A binder for this SDR family oxidoreductase from Enterobacteriaceae faces a mixed chemical problem. The site offers strand edges that need hydrogen-bond partners, hydrophobic side chains that need covering, and charged groups that are costly to bury unpaired. All structures and outcomes here are computed rather than measured, so read each as a prediction.

Target sequence: MQQQTSPAKVWFITGAARGIGLSLARQLLARGDTVAATSRTLTSLRQVFGDDNARLLALEVDLVNEVSVQKAINSTIAAFGHIDCVVNNAGYGQQGTIEALTDSELRRNFDVNVFAPLHVLRHALPHMRTRRSGHIFNVASIVGFQGGYAGWGSYVASKFALAGLTETLAAELAELNIRATVVYPGPCAPGSCRRRRWSWPSAQSLIIPKLRPRWTSI

Starting 69-residue minibinder: MPTLYVKINGKEYEVIVEKDDDGNIIVTVYTDDEDEELSVVISRDEDDSNTYLIIIYEGDDIIAILSVS

Structure prediction before any mutation:
């Protein structure tokens, strides 16, 4: 046997009806995992996943409404018994200079990008704690981590806030066999930029053509 | 060139994402742990041809989920 696979896992993915969340959900389903996919509307989930996949639970969730999130987590556990992984993917980029941003624009960006993930974590973590198993992911955008990119201050700040909260959470969960992936934007921190580099099998930089030939021709 | 720091259970990774002249996405992952079996899967977002999903694996386990536009 040349290939080993992890046991199938149950994923809770926010913003899964489009974009990166949809692409991730499809890849997880294709490898045999189970997905609870959330979107603001059930119709959008049905359009992309259909109605007849036993390993897919479509959930209409208003992520800024904590009761809605609690119900979605409970429905996932009722359907699949547990949650192994949480992916906080829902979010949006608010454009505006610091001078031009209104309080309501900034607050809304934080409601979605920071506080909504916390709703998910607050209701999922007790189940992961009881099982002493879990992994939390926050999807990070490279563009938003360029630091000081004019016109993206609200978005950048929201991602740093979530990263800081997630790092604290990782420390709180360390003894419970629950992992949290923390992502910070560059530049290199002193000392950490000098880490030894390993290239994957044959090169310092990897182009991984596991998917489709047209990836390499773009 | 954007750099991301990824931290899991006290391990730190530096991830550099580049786009070459042909439009290919190149991901370089730096780690202090020479024994790790790291791999990277890159796929295009079906809804936005300029957005890519990057999944970093340690063995069979997903350890990071990133996007680039």

The binder's first and sixth strands pair with the target backbone around V182 to G186 and A140 to I142, respectively. Each variant is built on, and compared with, the best design so far, called the reference. Changes always name binder residues.

## Variant 1: T31W, I42F, I62F

Relative to the starting design, these changes greatly weaken the predicted association. In the reference, binder I62 rests against target W11 and F137, while T31 grazes target R196 and I42 has no lasting partner. Three new aromatic rings may crowd the interface or the binder's fold, but the variant cannot be placed reliably enough to tell.

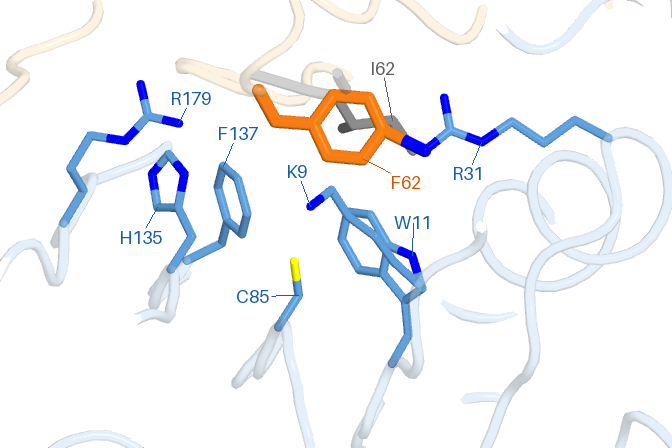
I62F near target W11 and F137, with the old side chain gray, the new one orange and target residues blue. Only one of the repeated predictions is pictured each time, with dashes for its possible hydrogen bonds; the text counts only contacts that most of the models share.

## Variant 2: V27M, D61W, I62L

Against the reference, this combination is computed to be far worse. Binder V27 has no steady target partner, and D61, on the sixth strand, skims target K9 and R179. Tryptophan removes a negative charge near those basic residues, while leucine reshapes the hydrophobic contact at 62. Without a dependable complex, neither explanation can be checked.

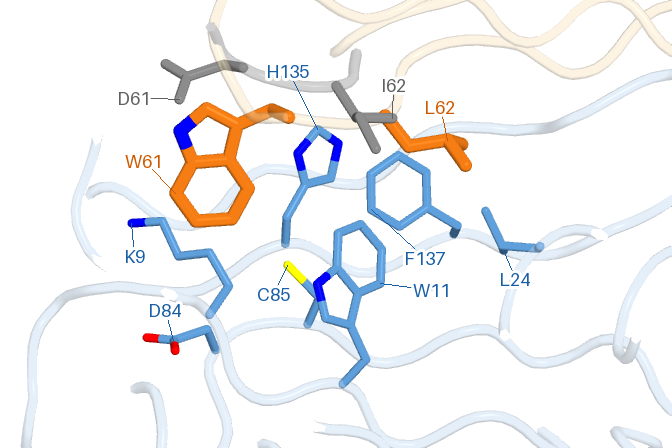
I62L and D61W beside target K9, W11 and F137.

## Variant 3: K7D, S39M, D60I

For this variant, the interface is predicted to bind far worse. Binder K7 ordinarily forms a salt bridge with target E167, which aspartate might repel. Isoleucine cannot reproduce the hydrogen bonds from loop residue D60 to the backbone of target T5 and S6, and binder S39 is peripheral. No convincing arrangement emerges.

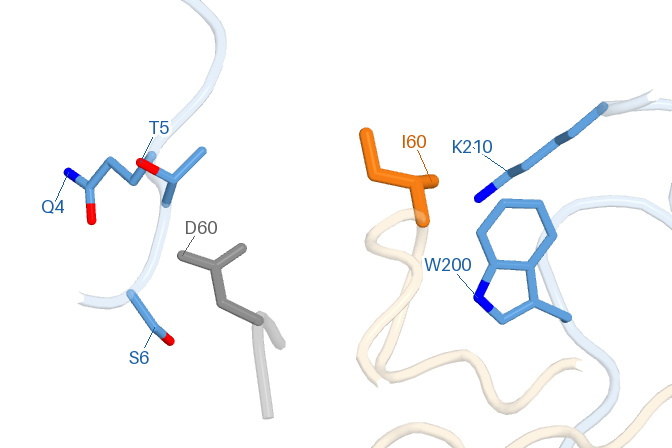
D60I near target T5 and S6, with the variant overlaid on the reference.

## Variant 4: E12P, I62L, V68I

The modelled outcome for target engagement is a large loss, with the binder's placement uncertain. Binder E12 has no steady contact, but proline could disrupt its strand. V68I enlarges a side chain that meets target I142. I62L appears in a second loss, though again with other changes.

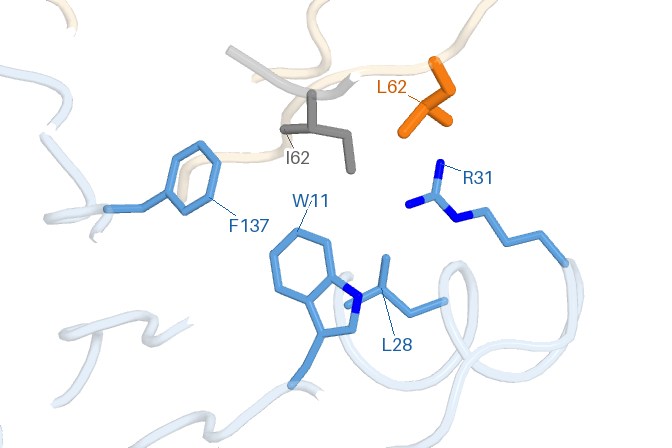
I62L superimposed on the reference complex, near target W11 and F137.

## Variant 5: E12Y, E46Y, I63Q

This variant looks like a far worse binder in the prediction. Tyrosine removes the charge that pairs binder E46 with target R26. Binder I63 bonds to target T181 through its backbone, so any effect of glutamine may be indirect, as may that of E12Y. The new contacts remain unresolved.

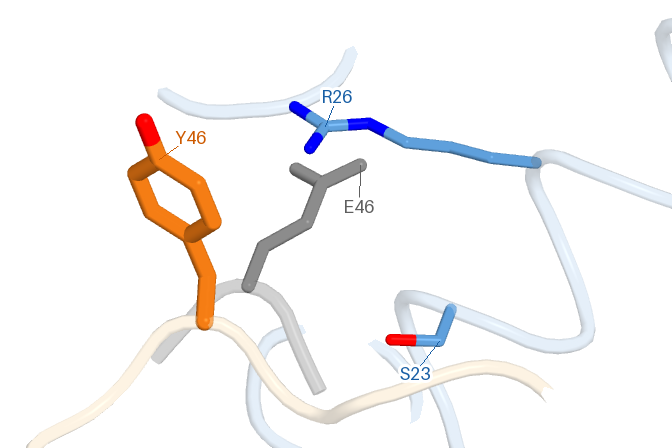
E46Y overlaid on the reference complex, beside target S23 and R26.

## Variant 6: I8D, N9D, V41T

These changes strengthen the predicted association, and the variant becomes the reference. At the end of the first strand, binder I8 lies against target R179 and T181. Its replacement forms a salt bridge with R179 and hydrogen bonds with target H135 and T181, suggesting that a carboxylate suits this polar patch better than a hydrocarbon.

Binder D9 keeps its predecessor's contact with target R179, and T41 has no steady partner. The binder also shifts, bringing its V68 against target F145, so I8D cannot take sole credit.

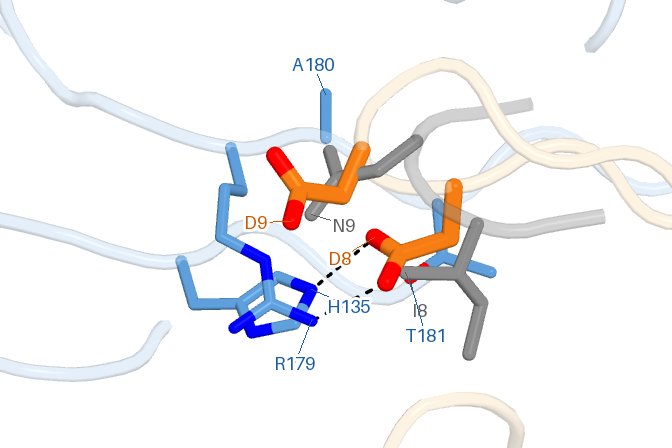
I8D and N9D with target H135, R179 and T181.

## Variant 7: Y5L, E34Q, L66Q

Compared with the new reference, this set is computed to be far worse. Binder Y5 lies along target Y184 and L66 covers target V183, while loop residue E34 only brushes target R196. Polar glutamine may suit V183 poorly, but there is no trustworthy complex to confirm it.

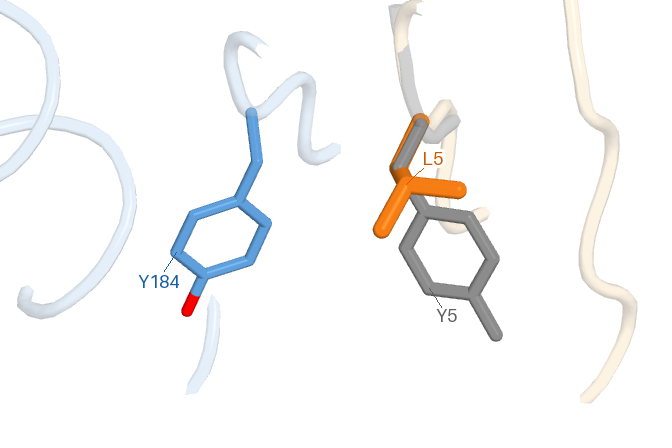
Y5L beside target Y184, with the variant laid over the reference.

## Variant 8: L4W, Y5T

With this pair, the interface is predicted to bind better, and both changes are carried forward. Binder W4 retains leucine's contacts with target I142 and V183, using a broader hydrophobic surface. T5 keeps the backbone pairing with target Y184 and adds hydrogen bonds to the backbone of target G186, P187 and C188. A short hydroxyl-bearing side chain plausibly fits this loop better than tyrosine. As the binder shifts, its E12 reaches target C188 and C193, while V68 leaves target I142.

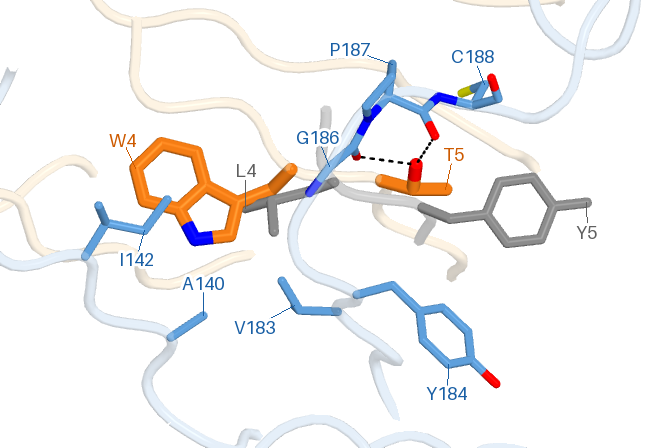
L4W and Y5T with target I142, V183, Y184 and G186 to C188.

## Variant 9: I16V, R44K

The predicted outcome is essentially no change, so the reference stays. Binder position 16 has no steady target contact with either side chain, and position 44 trades a glancing contact with target L206 for one with S23. Conservative changes at such marginal positions appear to matter little.

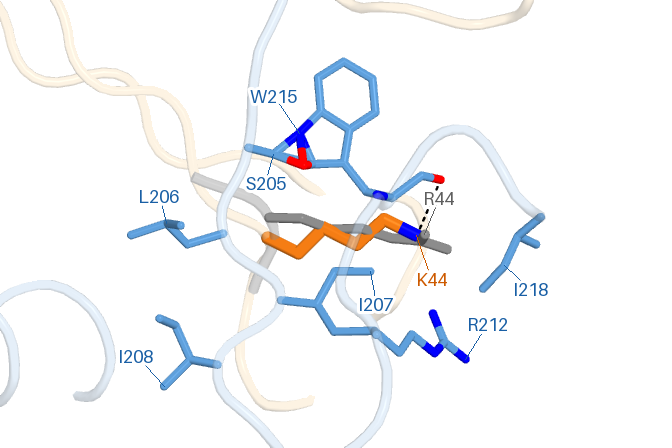
R44K with target residues including S205, L206 and I208.

## Variant 10: D45V, S49P, Y57H

This variant looks like a better binder in the model and becomes the reference. Binder D45 touches target G19, whereas valine also reaches I20, a suitable nonpolar partner. Neither P49 nor H57 holds a target contact, although proline might stiffen its loop. Elsewhere, binder S67 gains a hydrogen bond to target S141, and L53 loses target I20. The individual contributions cannot be separated.

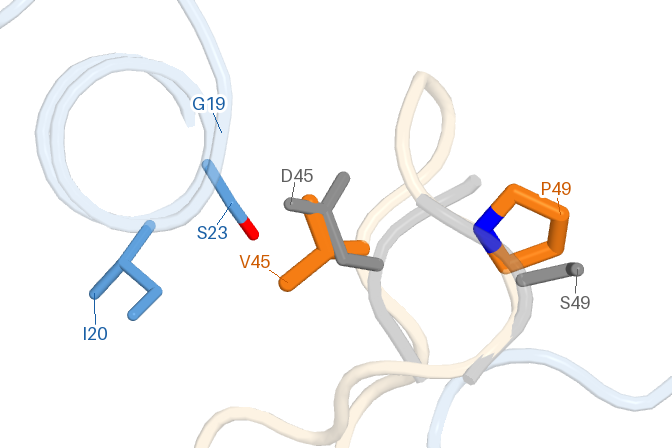
D45V and S49P with target G19, I20 and S23.

## Variant 11: E46Q, L66W

Relative to the reference, these changes greatly weaken the predicted association. Neutral Q46 loses the salt bridge to target R26. W66 still meets target V183, but the binder moves and its P2 loses target I142. Lost charge pairing, added bulk or both could be responsible.

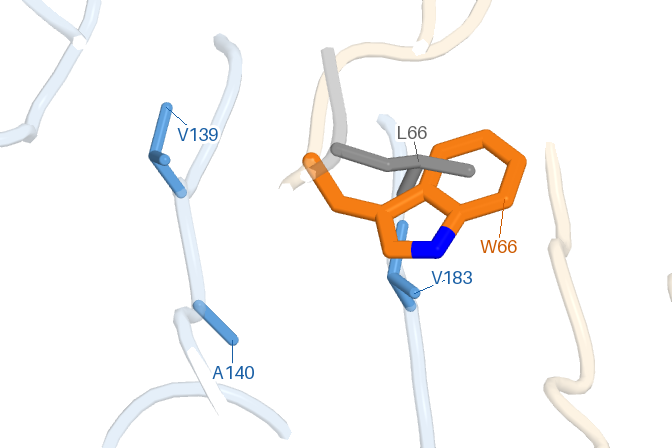
L66W near target V139, A140 and V183.

## Variant 12: E34R, V45L, I63W

The computed comparison puts this variant far below the reference. L45 keeps the contacts with target G19 and I20, and W63 keeps the backbone bond to target T181. However, R34 brings positive charge near target R179, and binder D8 loses its hydrogen bonds to target H135 and T181. Disturbing this patch may outweigh a new salt bridge from binder E58 to R179.

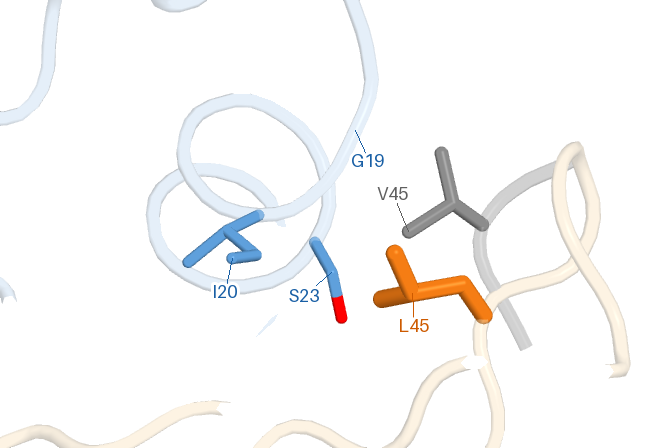
V45L beside target G19, I20 and S23.

## Variant 13: I26M, I65F, L66E

Here the interface is expected to bind far worse. F65 retains isoleucine's contacts with target L24, V87, F137 and V139 and adds I20, but loses the backbone pairing with A140. E66 leaves target V183 to hydrogen-bond with S141, and M26 reaches target S199. In the shifted complex, binder P2 and W4 both lose target I142. The new contacts apparently fail to repay the lost pairing and hydrophobic cover.

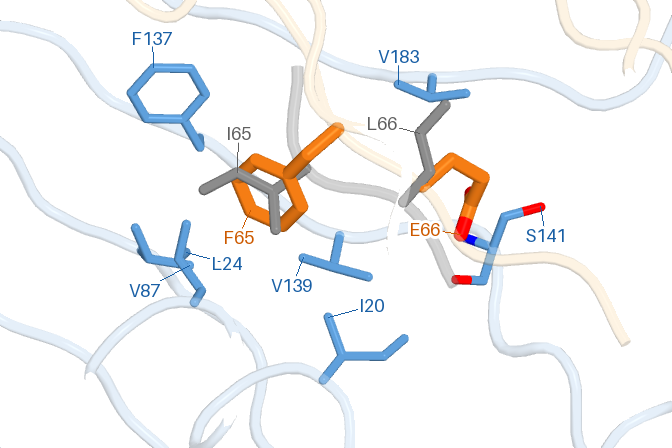
I65F and L66E among target L24, F137, V139, S141 and V183.

## Variant 14: M1F, I55M

The predicted outcome for engagement is a loss. Binder M1 pairs its backbone with target F145, whereas F1 has no stable contact. Position 55 only grazes target L24 and Q27 either way. The binder shifts and its T3 and T5 lose contacts with target P187, suggesting a loosened first strand.

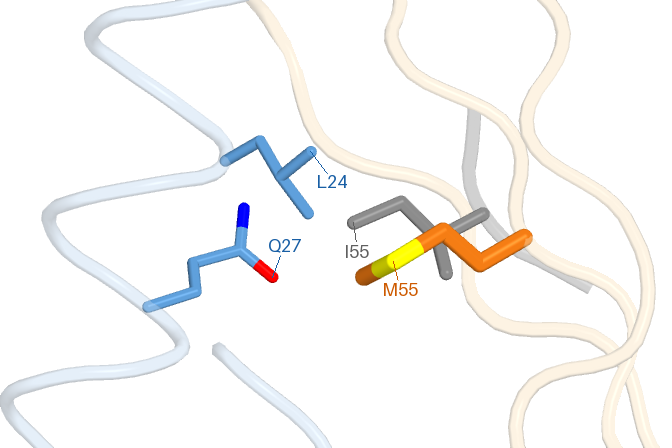
I55M near target L24 and Q27.

## Variant 15: K7R, D47F

This variant looks like a far worse binder in the prediction. Arginine preserves the charge that pairs with target E167 but alters its shape and reach. Phenylalanine cannot supply the hydrogen bond from binder D47 to the backbone of target G19. With no reliable placement, the cause stays open.

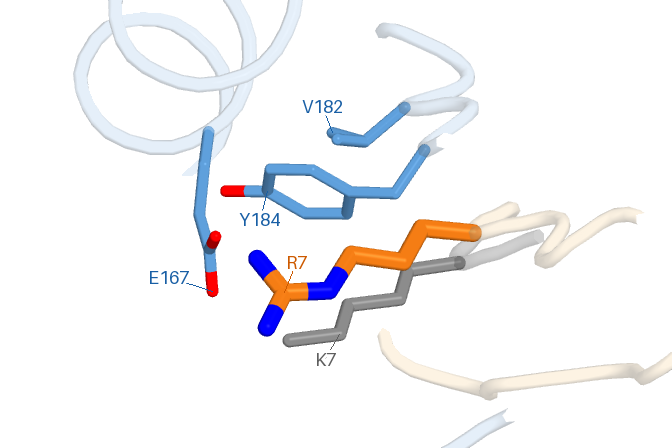
K7R overlaid on the reference complex, near target E167, V182 and Y184.

## What the predictions favor

Variant 10 is the best design overall and is predicted to bind far better than the start. It carries L4W, Y5T, I8D, N9D, V41T, D45V, S49P and Y57H.

Final sequence: MPTWTVKDDGKEYEVIVEKDDDGNIIVTVYTDDEDEELSVTISRVEDDPNTYLIIIHEGDDIIAILSVS

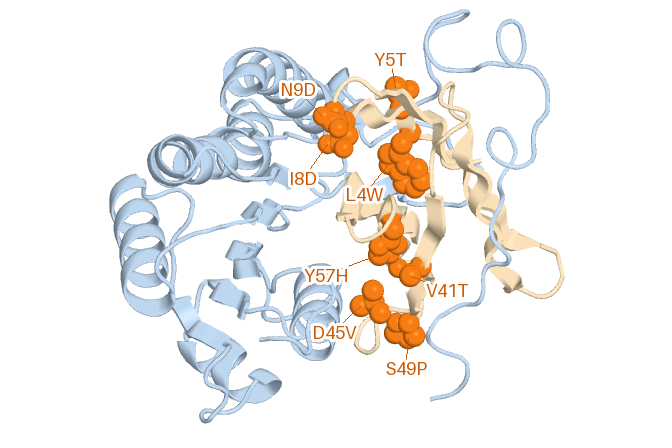
The final complex, with the target pale blue, the binder pale orange and side chains that differ from the start as orange spheres.

Because every change comes in a group, single-position preferences are inferences. The predictions favor intact backbone pairing along the binder's first and sixth strands, supported by hydrophobic side chains: W4 and L66 on target V183, I62 on target W11 and F137, and I65 among target L24, V87 and V139. A small nonpolar residue at binder position 45 suits target I20.

Around this core, they favor matched polar groups: threonine at 5 for the target's G186 to C188 loop, lysine at 7 for target E167, aspartate at 8 for target H135 and R179, and glutamate at 46 for target R26. They disfavor designs that remove those charge pairs, bring positive charge near target R179, put polar residues at binder position 66, or load the sixth strand with bulky aromatic rings.